# Side-chain choices in a minibinder against diacetyl reductase

The target is diacetyl reductase [(S)-acetoin forming].

Target sequence: MARLEGKVAVITGGAGGMGKVHAKLFVDEGAKVVIADLGASDGKKTADELGDQAVFIELDVTDESNWTKLIEETENKFGPINILVNNAGIVVSKSIEDTSLEDFRKTSMINQDGVFLGMKHVLSSMKKADNGSIVNISSISGMVGSANTSAYIASKFAVRGLTKAAAVEFAPHGIRVNSVHPGTIRTPMTEQEDVREMVKELEQKIPLKRMAEPQEISNLVLYLASDESSYSTGTEFVADGGLIQQM

Starting minibinder: QAEDFRIAFRLARNINENAPPGKDFSGVFEELRRAYEDYLEAGGDPDSAERFREAAEEFLIQVATFN

Predicted starting complex, target first:
């Protein structure tokens, strides 16, 4: 059924990867969708593939003037915003010893400040819509640690904190704010035959004995974006096949 | 076994070189590269083979986690 009928959604990092999967699912469920991504991205192509219910608007999530422009263009094209999916992010895989302060700060600016700015700037539009849901994409790296990812982990833990603060503050306006924490997800690279045996060994460490299909993560994002999750705010939604729960 | 490790290393190198904007796997790849070189220098001994396998696993985990 059209679970997002009449809703206007903005998806940051929507040009490719999981953002594209979310955008397609949202369009299929009746939403008007803004693909918000960098100018150099495939955002225009992605929006064109989805048809008249999607549009591409260039956004650097760290740039406040880009947010102001995106909100205005979205409202002019589709009306007030019901849903924000903060999906844009970067990762730099380096040890603490080898992570420059520049890499650390760039990661923080995009993964943390970008989420903060998105919530800050969407608020007035969501009040106009009189219905709001913000879904912040974190990771199991926002719940537990691992080597060679300190900047990423710090930023994804920060997203949890931002989610809780905004949930409490925005609740009087009927706006819910939740975080999603995916585990491992199948990609074309992990499906290549040359790494099949290593992938099978990795999957044995997951209680459900497989990586997630992209659709399975997107189904959770859809649920949280929709009115079906109307009593959920301020909390973490883990979808990792049980990976971080075992000892 | 030796052939499987060579193929895995080449794939990881390709993933690292063609990583999309915003995904930098160079650190975990450098650890994998060093483990592979150690494996070759050690003549494929069991300890160096296990270290390479662990490094390759960590590389794949990071690729699969960062979407």
């Amino acid at each position: 059924m059209a679970r997002l009928e009449g809703k206007v959604a903005v998806i940051t990092g929507g040009a490719g990867g999981m953002g594209k999967v979310h955008a397609k699912l949202f369009v299929d469920e009746g939403a008007k969708v803004v693909i918000a991504d960098l100018g150099a991205s495939d955002g225009k192509k992605t929006a064109d593939e989805l048809g008249d219910q999607a549009v591409f608007i260039e956004l650097d999530v760290t740039d406040e003037s880009n947010w102001t422009k995106l909100i205005e263009e979205t409202e002019n094209k589709f009306g007030p915003i019901n849903i924000l999916v903060n999906n844009a992010g970067i990762v730099v895989s380096k040890s603490i010893e080898d992570t420059s302060l520049e890499d650390f700060r760039k990661t923080s600016m995009i993964n943390q400040d970008g989420v903060f700015l998105g919530m800050k700037h969407v608020l007035s539009s969501m009040k106009k819509a009189d219905n709001g849901s913000i879904v912040n994409i974190s990771s199991i790296s926002g719940m537990v640690g691992s080597a060679n990812t300190s900047a990423y982990i710090a930023s994804k833990f920060a997203v949890r904190g931002l989610t809780k603060a905004a949930a409490v503050e925005f609740a009087p306006h009927g706006i819910r704010v939740n975080s999603v924490h995916p585990g491992t997800i199948r990609t074309p690279m992990t499906e290549q035959e040359d790494v099949r045996e290593m992938v099978k060994e990795l999957e044995q460490k997951i209680p459900l004995k497989r990586m997630a299909e992209p659709q399975e993560i997107s189904n959770l994002v859809l649920y949280l974006a929709s009115d079906e999750s109307s009593y959920s705010t301020g909390t973490e939604f883990v979808a990792d096949g049980g990976l971080i729960q075992q000892m | 076994q030796a052939e499987d490790f060579r193929i895995a290393f080449r794939l990881a190198r390709n993933i690292n070189e063609n990583a999309p904007p915003g995904k930098d796997f160079s650190g975990v790849f450098e650890e994998l590269r060093r483990a592979y070189e150690d494996y070759l220098e050690a003549g494929g001994d069991p300890d160096s083979a296990e270290r390479f396998r662990e490094a390759a696993e960590e590389f794949l985990i990071q690729v699969a986690t960062f979407n």

All structures and outcomes here are computed predictions, not experimental measurements.

## Helices 1 and 3

Trial 1 is I7K+I61F. In the starting binder, I7 on helix 1 rests against target D194, and I61 on helix 3 against target L202. The variant is predicted to outperform the start. K7 stays against D194, while F61 reaches target T184 and L243 as well as L202. The ring probably fills a largely nonpolar space better, and lysine suits an acidic neighbour, but neither mutation is tested alone. Both carry forward.

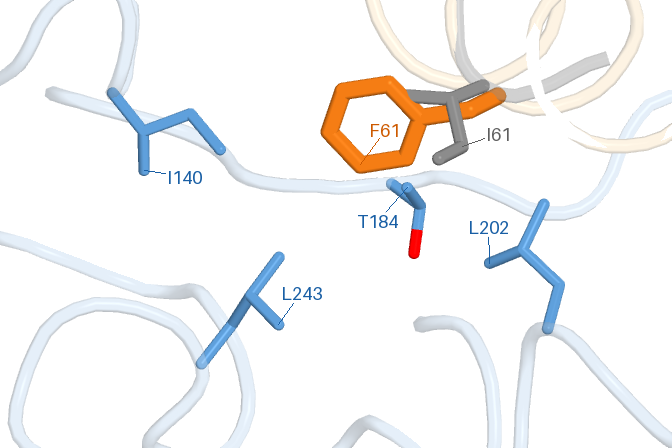
I61F beside target I140, T184, L202 and L243, with the old side chain gray, the new one orange and target residues blue. These views use one predicted model apiece and draw its polar contacts as dashes; a bond that most other predictions lack is treated as absent in the text.

Trial 2 is D4V+E57L. Binder D4 only grazes target D194. Binder E57 lies on target M198 and forms a salt bridge with K205, but also sits near the negative E201. Against the best design so far, predicted binding favors the variant. L57 gives up the salt bridge and packs against M198 and E201, while V4 remains peripheral. Removing acidic side chains from an acidic neighbourhood may explain the gain. Both mutations are kept.

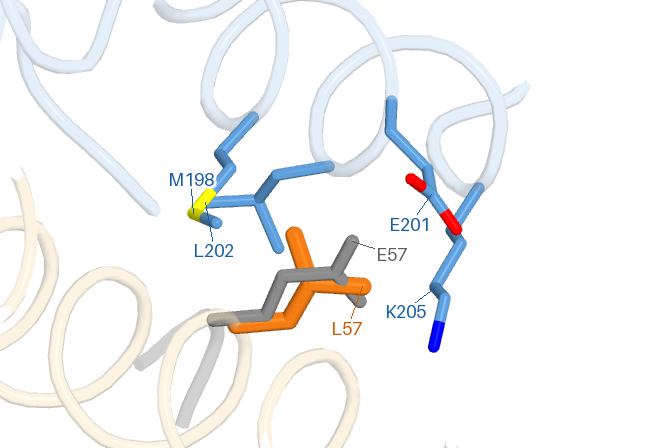
E57L with target M198, E201, L202 and K205.

## The loop, helix 2 and the binder's C-terminal end

Trial 3 is G22W, at a loop glycine whose backbone hydrogen-bonds to that of target V91. Checked in silico, it looks like a wash. W22 keeps the bond and adds contact with target I90, which apparently contributes little. Glycine stays.

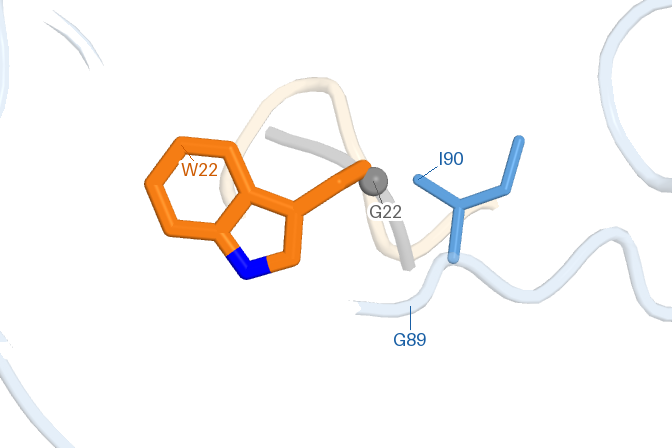
G22W next to target G89 and I90.

Trial 4 is G27N+F66W. Binder G27, on helix 2, shares a backbone hydrogen bond with target S93, and F66 in the tail sits against target V91, T149 and Y152. The pair weakens predicted binding. N27 loses the backbone bond and leans on target K94, while W66 touches V91, S93 and Y152. Either the lost bond or extra bulk in the tail could be responsible. Neither mutation is kept.

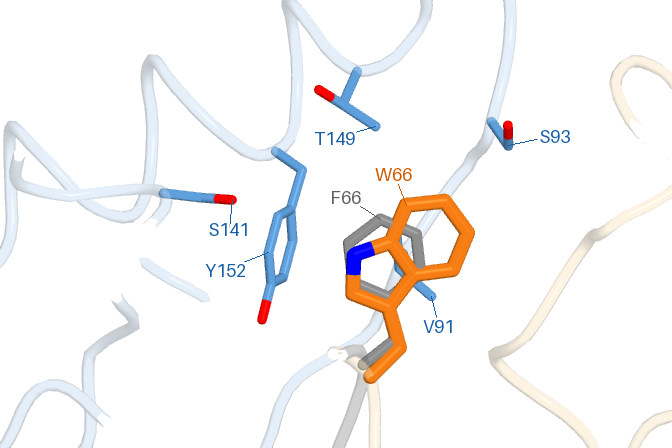
F66W among target V91, S93, T149 and Y152.

Trial 5 is D24A+L57E. Binder D24, in the loop, makes backbone hydrogen bonds with target V91 and S93 and touches V92, while L57 lies on target M198 and E201. In the model, this variant underperforms the best design so far. A24 preserves those loop contacts, whereas E57 regains the K205 salt bridge but loses leucine's packing and brings negative charge back near E201. Together with trial 2, this suggests a preference for a nonpolar residue at 57, although D24A may share the blame. Both are dropped.

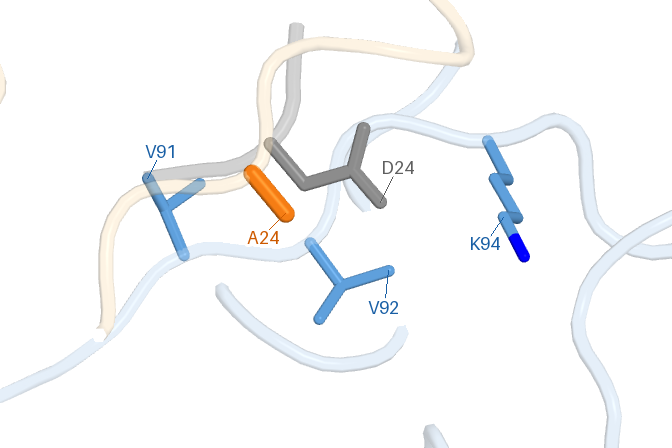
D24A alongside target V91, V92 and K94.

Trial 6 is F66A alone, removing the ring that contacts target V91, T149 and Y152. Computationally, it looks like an upgrade. A66 hardly reaches V91, but contacts appear elsewhere: binder D24 forms a salt bridge with target K94, L57 meets target L202, and Q62 settles against target S93. Binder F61 loses target L243. The ring at 66 may have kept the rest of the binder from seating well, despite its own contacts. A66 carries forward.

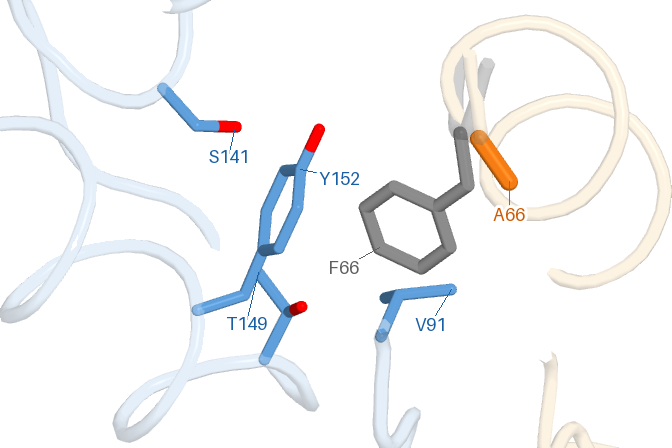
F66A with target V91, S141, T149 and Y152.

Trial 7 is K7H+V63H. Binder K7 touches target D194, and V63, late in helix 3, touches target M189. The mutations leave predicted binding neither stronger nor weaker. H7 stays on D194, and H63 switches to target T187, with a hydrogen bond. Binder A56 and L60 lose contact with target M198 and V195, respectively, so gains and losses may cancel. K7 and V63 remain.

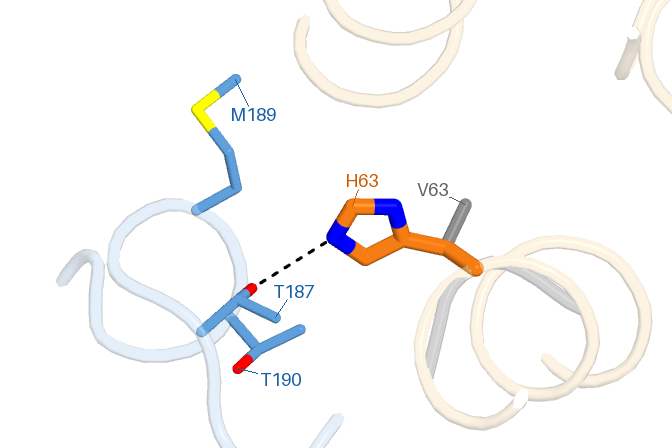
V63H near target T187, M189 and T190.

Trial 8 is A64W+A66T. Binder A64 sits against target T184 and M211 and shares a backbone hydrogen bond with I185, while A66 just brushes target V91. The variant is predicted to fall short of the best design so far. W64 keeps alanine's contacts and adds target T190, V199 and L202, and T66 engages V91 and Y152. Binder Q62, however, loses the packing against target S93 that came with F66A. Added bulk may again disturb the seating, though either position could be the cause. Both alanines stay.

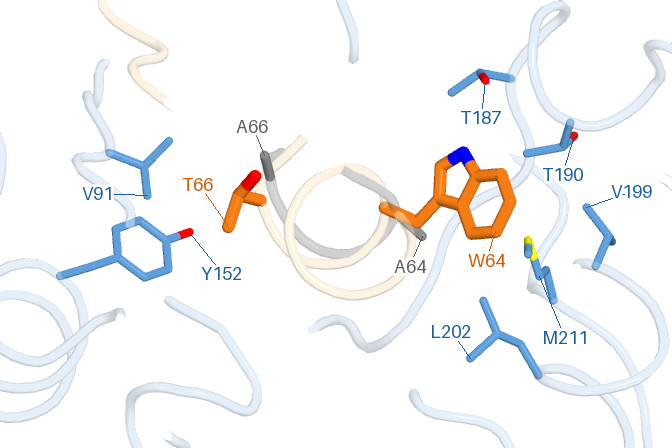
A64W+A66T amid target V91, Y152, T190, V199, L202 and M211.

Trial 9 is D24E+F25M. Binder D24 now combines backbone bonds to target V91 and S93 with V92 packing and the K94 salt bridge, while binder F25 only skims V91 and S93. In predicted binding, the best design so far has a large advantage. M25 gains contact with V91, but E24 loses the aspartate's whole network, and binder Q62 loses its hydrogen bond to the backbone of target A147. Since alanine at 24 preserved the backbone bonds, the longer glutamate, the methionine or both probably displace the loop. Neither is kept.

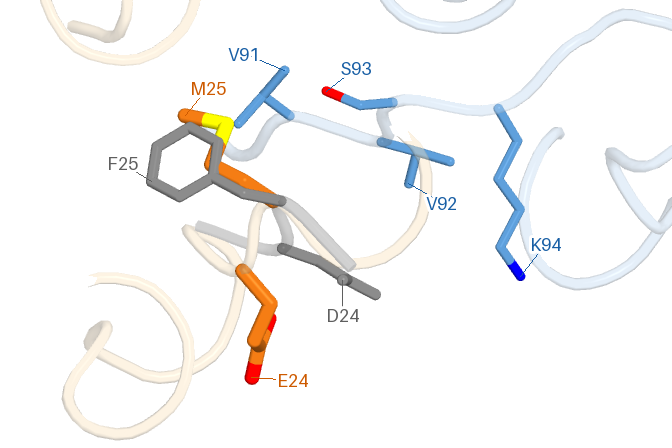
D24E+F25M along target V91, V92, S93 and K94.

## Helices 1 and 2

Trial 10 is L11G+I15K, both on helix 1. Binder L11 contacts target Q192, D194 and V195, and I15 rests on target M189. In silico, the pair looks like an improvement. G11 makes little contact, while K15 lies along M189 and V195, hydrogen-bonds to Q192 and the M189 backbone, and forms a salt bridge with D194. Removing leucine may open room for neighbouring side chains, but this trial cannot divide the credit. Both carry forward.

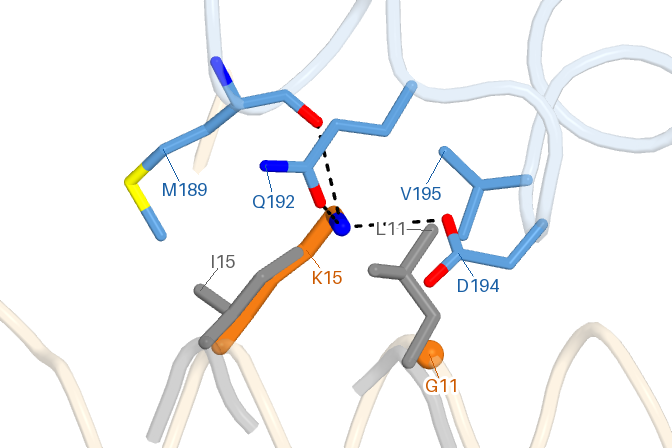
L11G+I15K facing target M189, Q192, D194 and V195.

Trial 11 is G27K, replacing the glycine whose backbone bonds to target S93. It makes the binder's predicted affinity much weaker. K27 reaches target K94 and forms a salt bridge with target D98, but the S93 bond disappears, as do the polar contacts of binder K15. Asparagine at 27 lost the same backbone bond, suggesting that these larger residues obstruct a close approach. G27 stays.

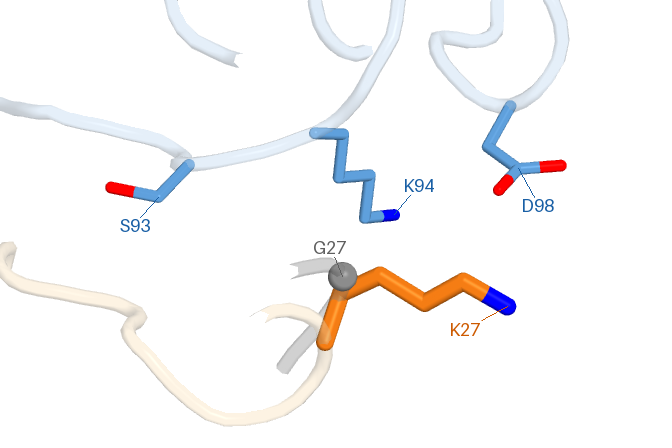
G27K beside target S93, K94 and D98.

Trial 12 is K15F, replacing the lysine that contacts target M189, Q192, D194 and V195. Modelled affinity is about the same. F15 retains only the packing against M189, while binder R10 takes up a salt bridge with D194. Lysine's polar network therefore seems replaceable, perhaps because R10 compensates. The best design so far keeps K15.

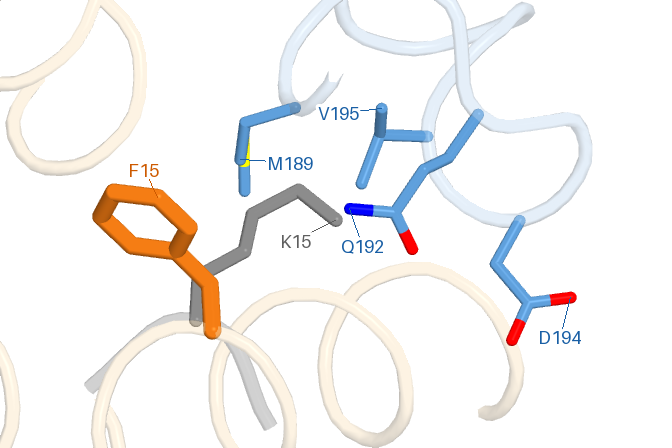
K15F with target M189, Q192, D194 and V195.

Trial 13 is K15I+E31Q, changing that same lysine along with binder E31, which hydrogen-bonds from helix 2 to target N148. The variant is predicted to outperform the best design so far. I15 rests on target M189, and Q31 keeps the N148 bond without the charge. Elsewhere, binder R10 pairs with target D194, N14 hydrogen-bonds to target Q192, and F25 joins in against M189. Better burial of that methionine, a neutral residue at 31 or both could account for the gain. Both mutations are kept.

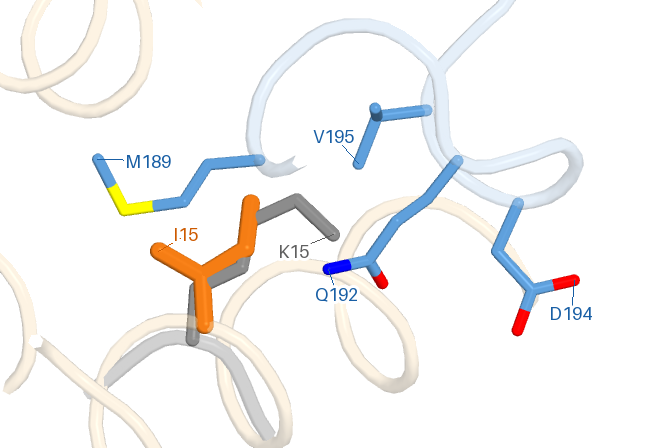
K15I facing target M189, Q192, D194 and V195.

## Contacts around target V91, T184, D194 and E201

Trial 14 is G22L+T65V. Binder G22 makes its backbone bond to target V91, and T65, at the end of helix 3, touches target T184. Predicted binding favors the best design so far by a wide margin. The variant cannot be placed reliably on the target, so no contacts explain the drop. Position 22 tolerated tryptophan, which casts suspicion on T65V and its swap of a hydroxyl for a methyl group, but leucine is not cleared. Neither is kept.

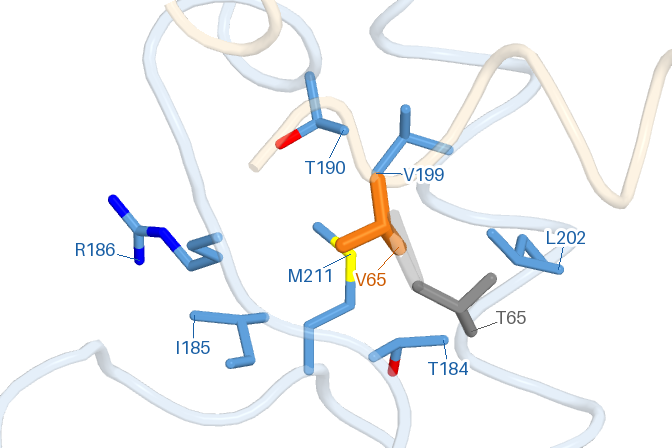
T65V overlaid on the earlier design's pose, near target T184, I185, R186 and M211.

Trial 15 is R10N+R53Y. These binder arginines form salt bridges with target D194 and E201, respectively. The computed result is a tie. N10 nearly loses touch with D194, while Y53 lies against target M198 and E201 and hydrogen-bonds to the latter. The tyrosine may offset the lost salt bridges, or they may have contributed little. Both arginines stay.

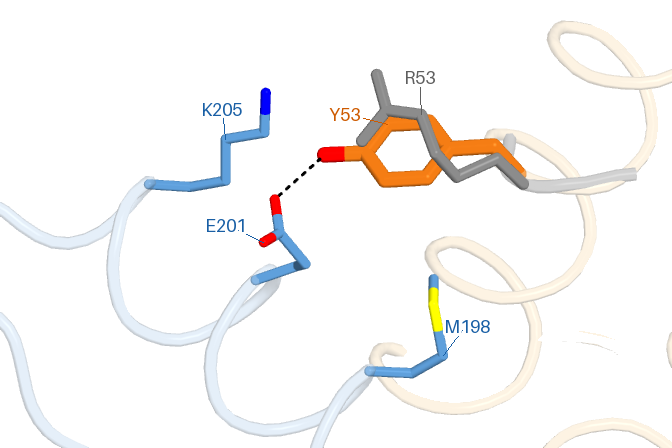
R53Y beside target M198, E201 and K205.

## The whole interface

The best design overall comes from trial 13 and is predicted to bind far better than the start. It carries D4V+I7K+L11G+E31Q+E57L+I61F+F66A.

Final sequence: QAEVFRKAFRGARNINENAPPGKDFSGVFEQLRRAYEDYLEAGGDPDSAERFREAALEFLFQVATAN

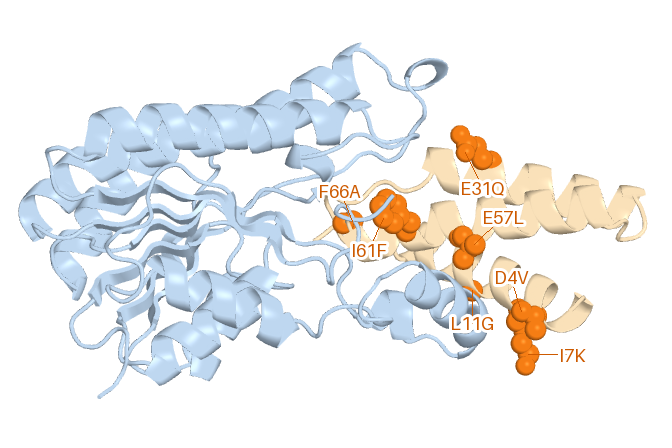
The final complex, with the target pale blue, the binder pale orange and side chains that differ from the start as orange spheres.

The predictions favor a nonpolar face on binder helix 3, with L57, L60 and F61 covering target I140, T184, V195, M198 and L202. Binder I15, F25 and V63 gather around target M189. Near the acidic target D194 and E201, the favored designs use neutral or positive residues, and binder Q31 offers target N148 a neutral hydrogen-bonding partner. Most of these preferences, like glycine at 11, rest on paired mutations or contacts alone.

They also favor close backbone pairing: binder G22, D24 and V28 with target V91 or S93, and binder A64 with target I185. The clearest single-mutation evidence supports small residues, glycine at 27 and alanine at 66. The models argue for keeping D24, F25 and T65, and for avoiding glutamate at 57 and added bulk at 27, 64 or 66, even where a larger side chain offers new contacts.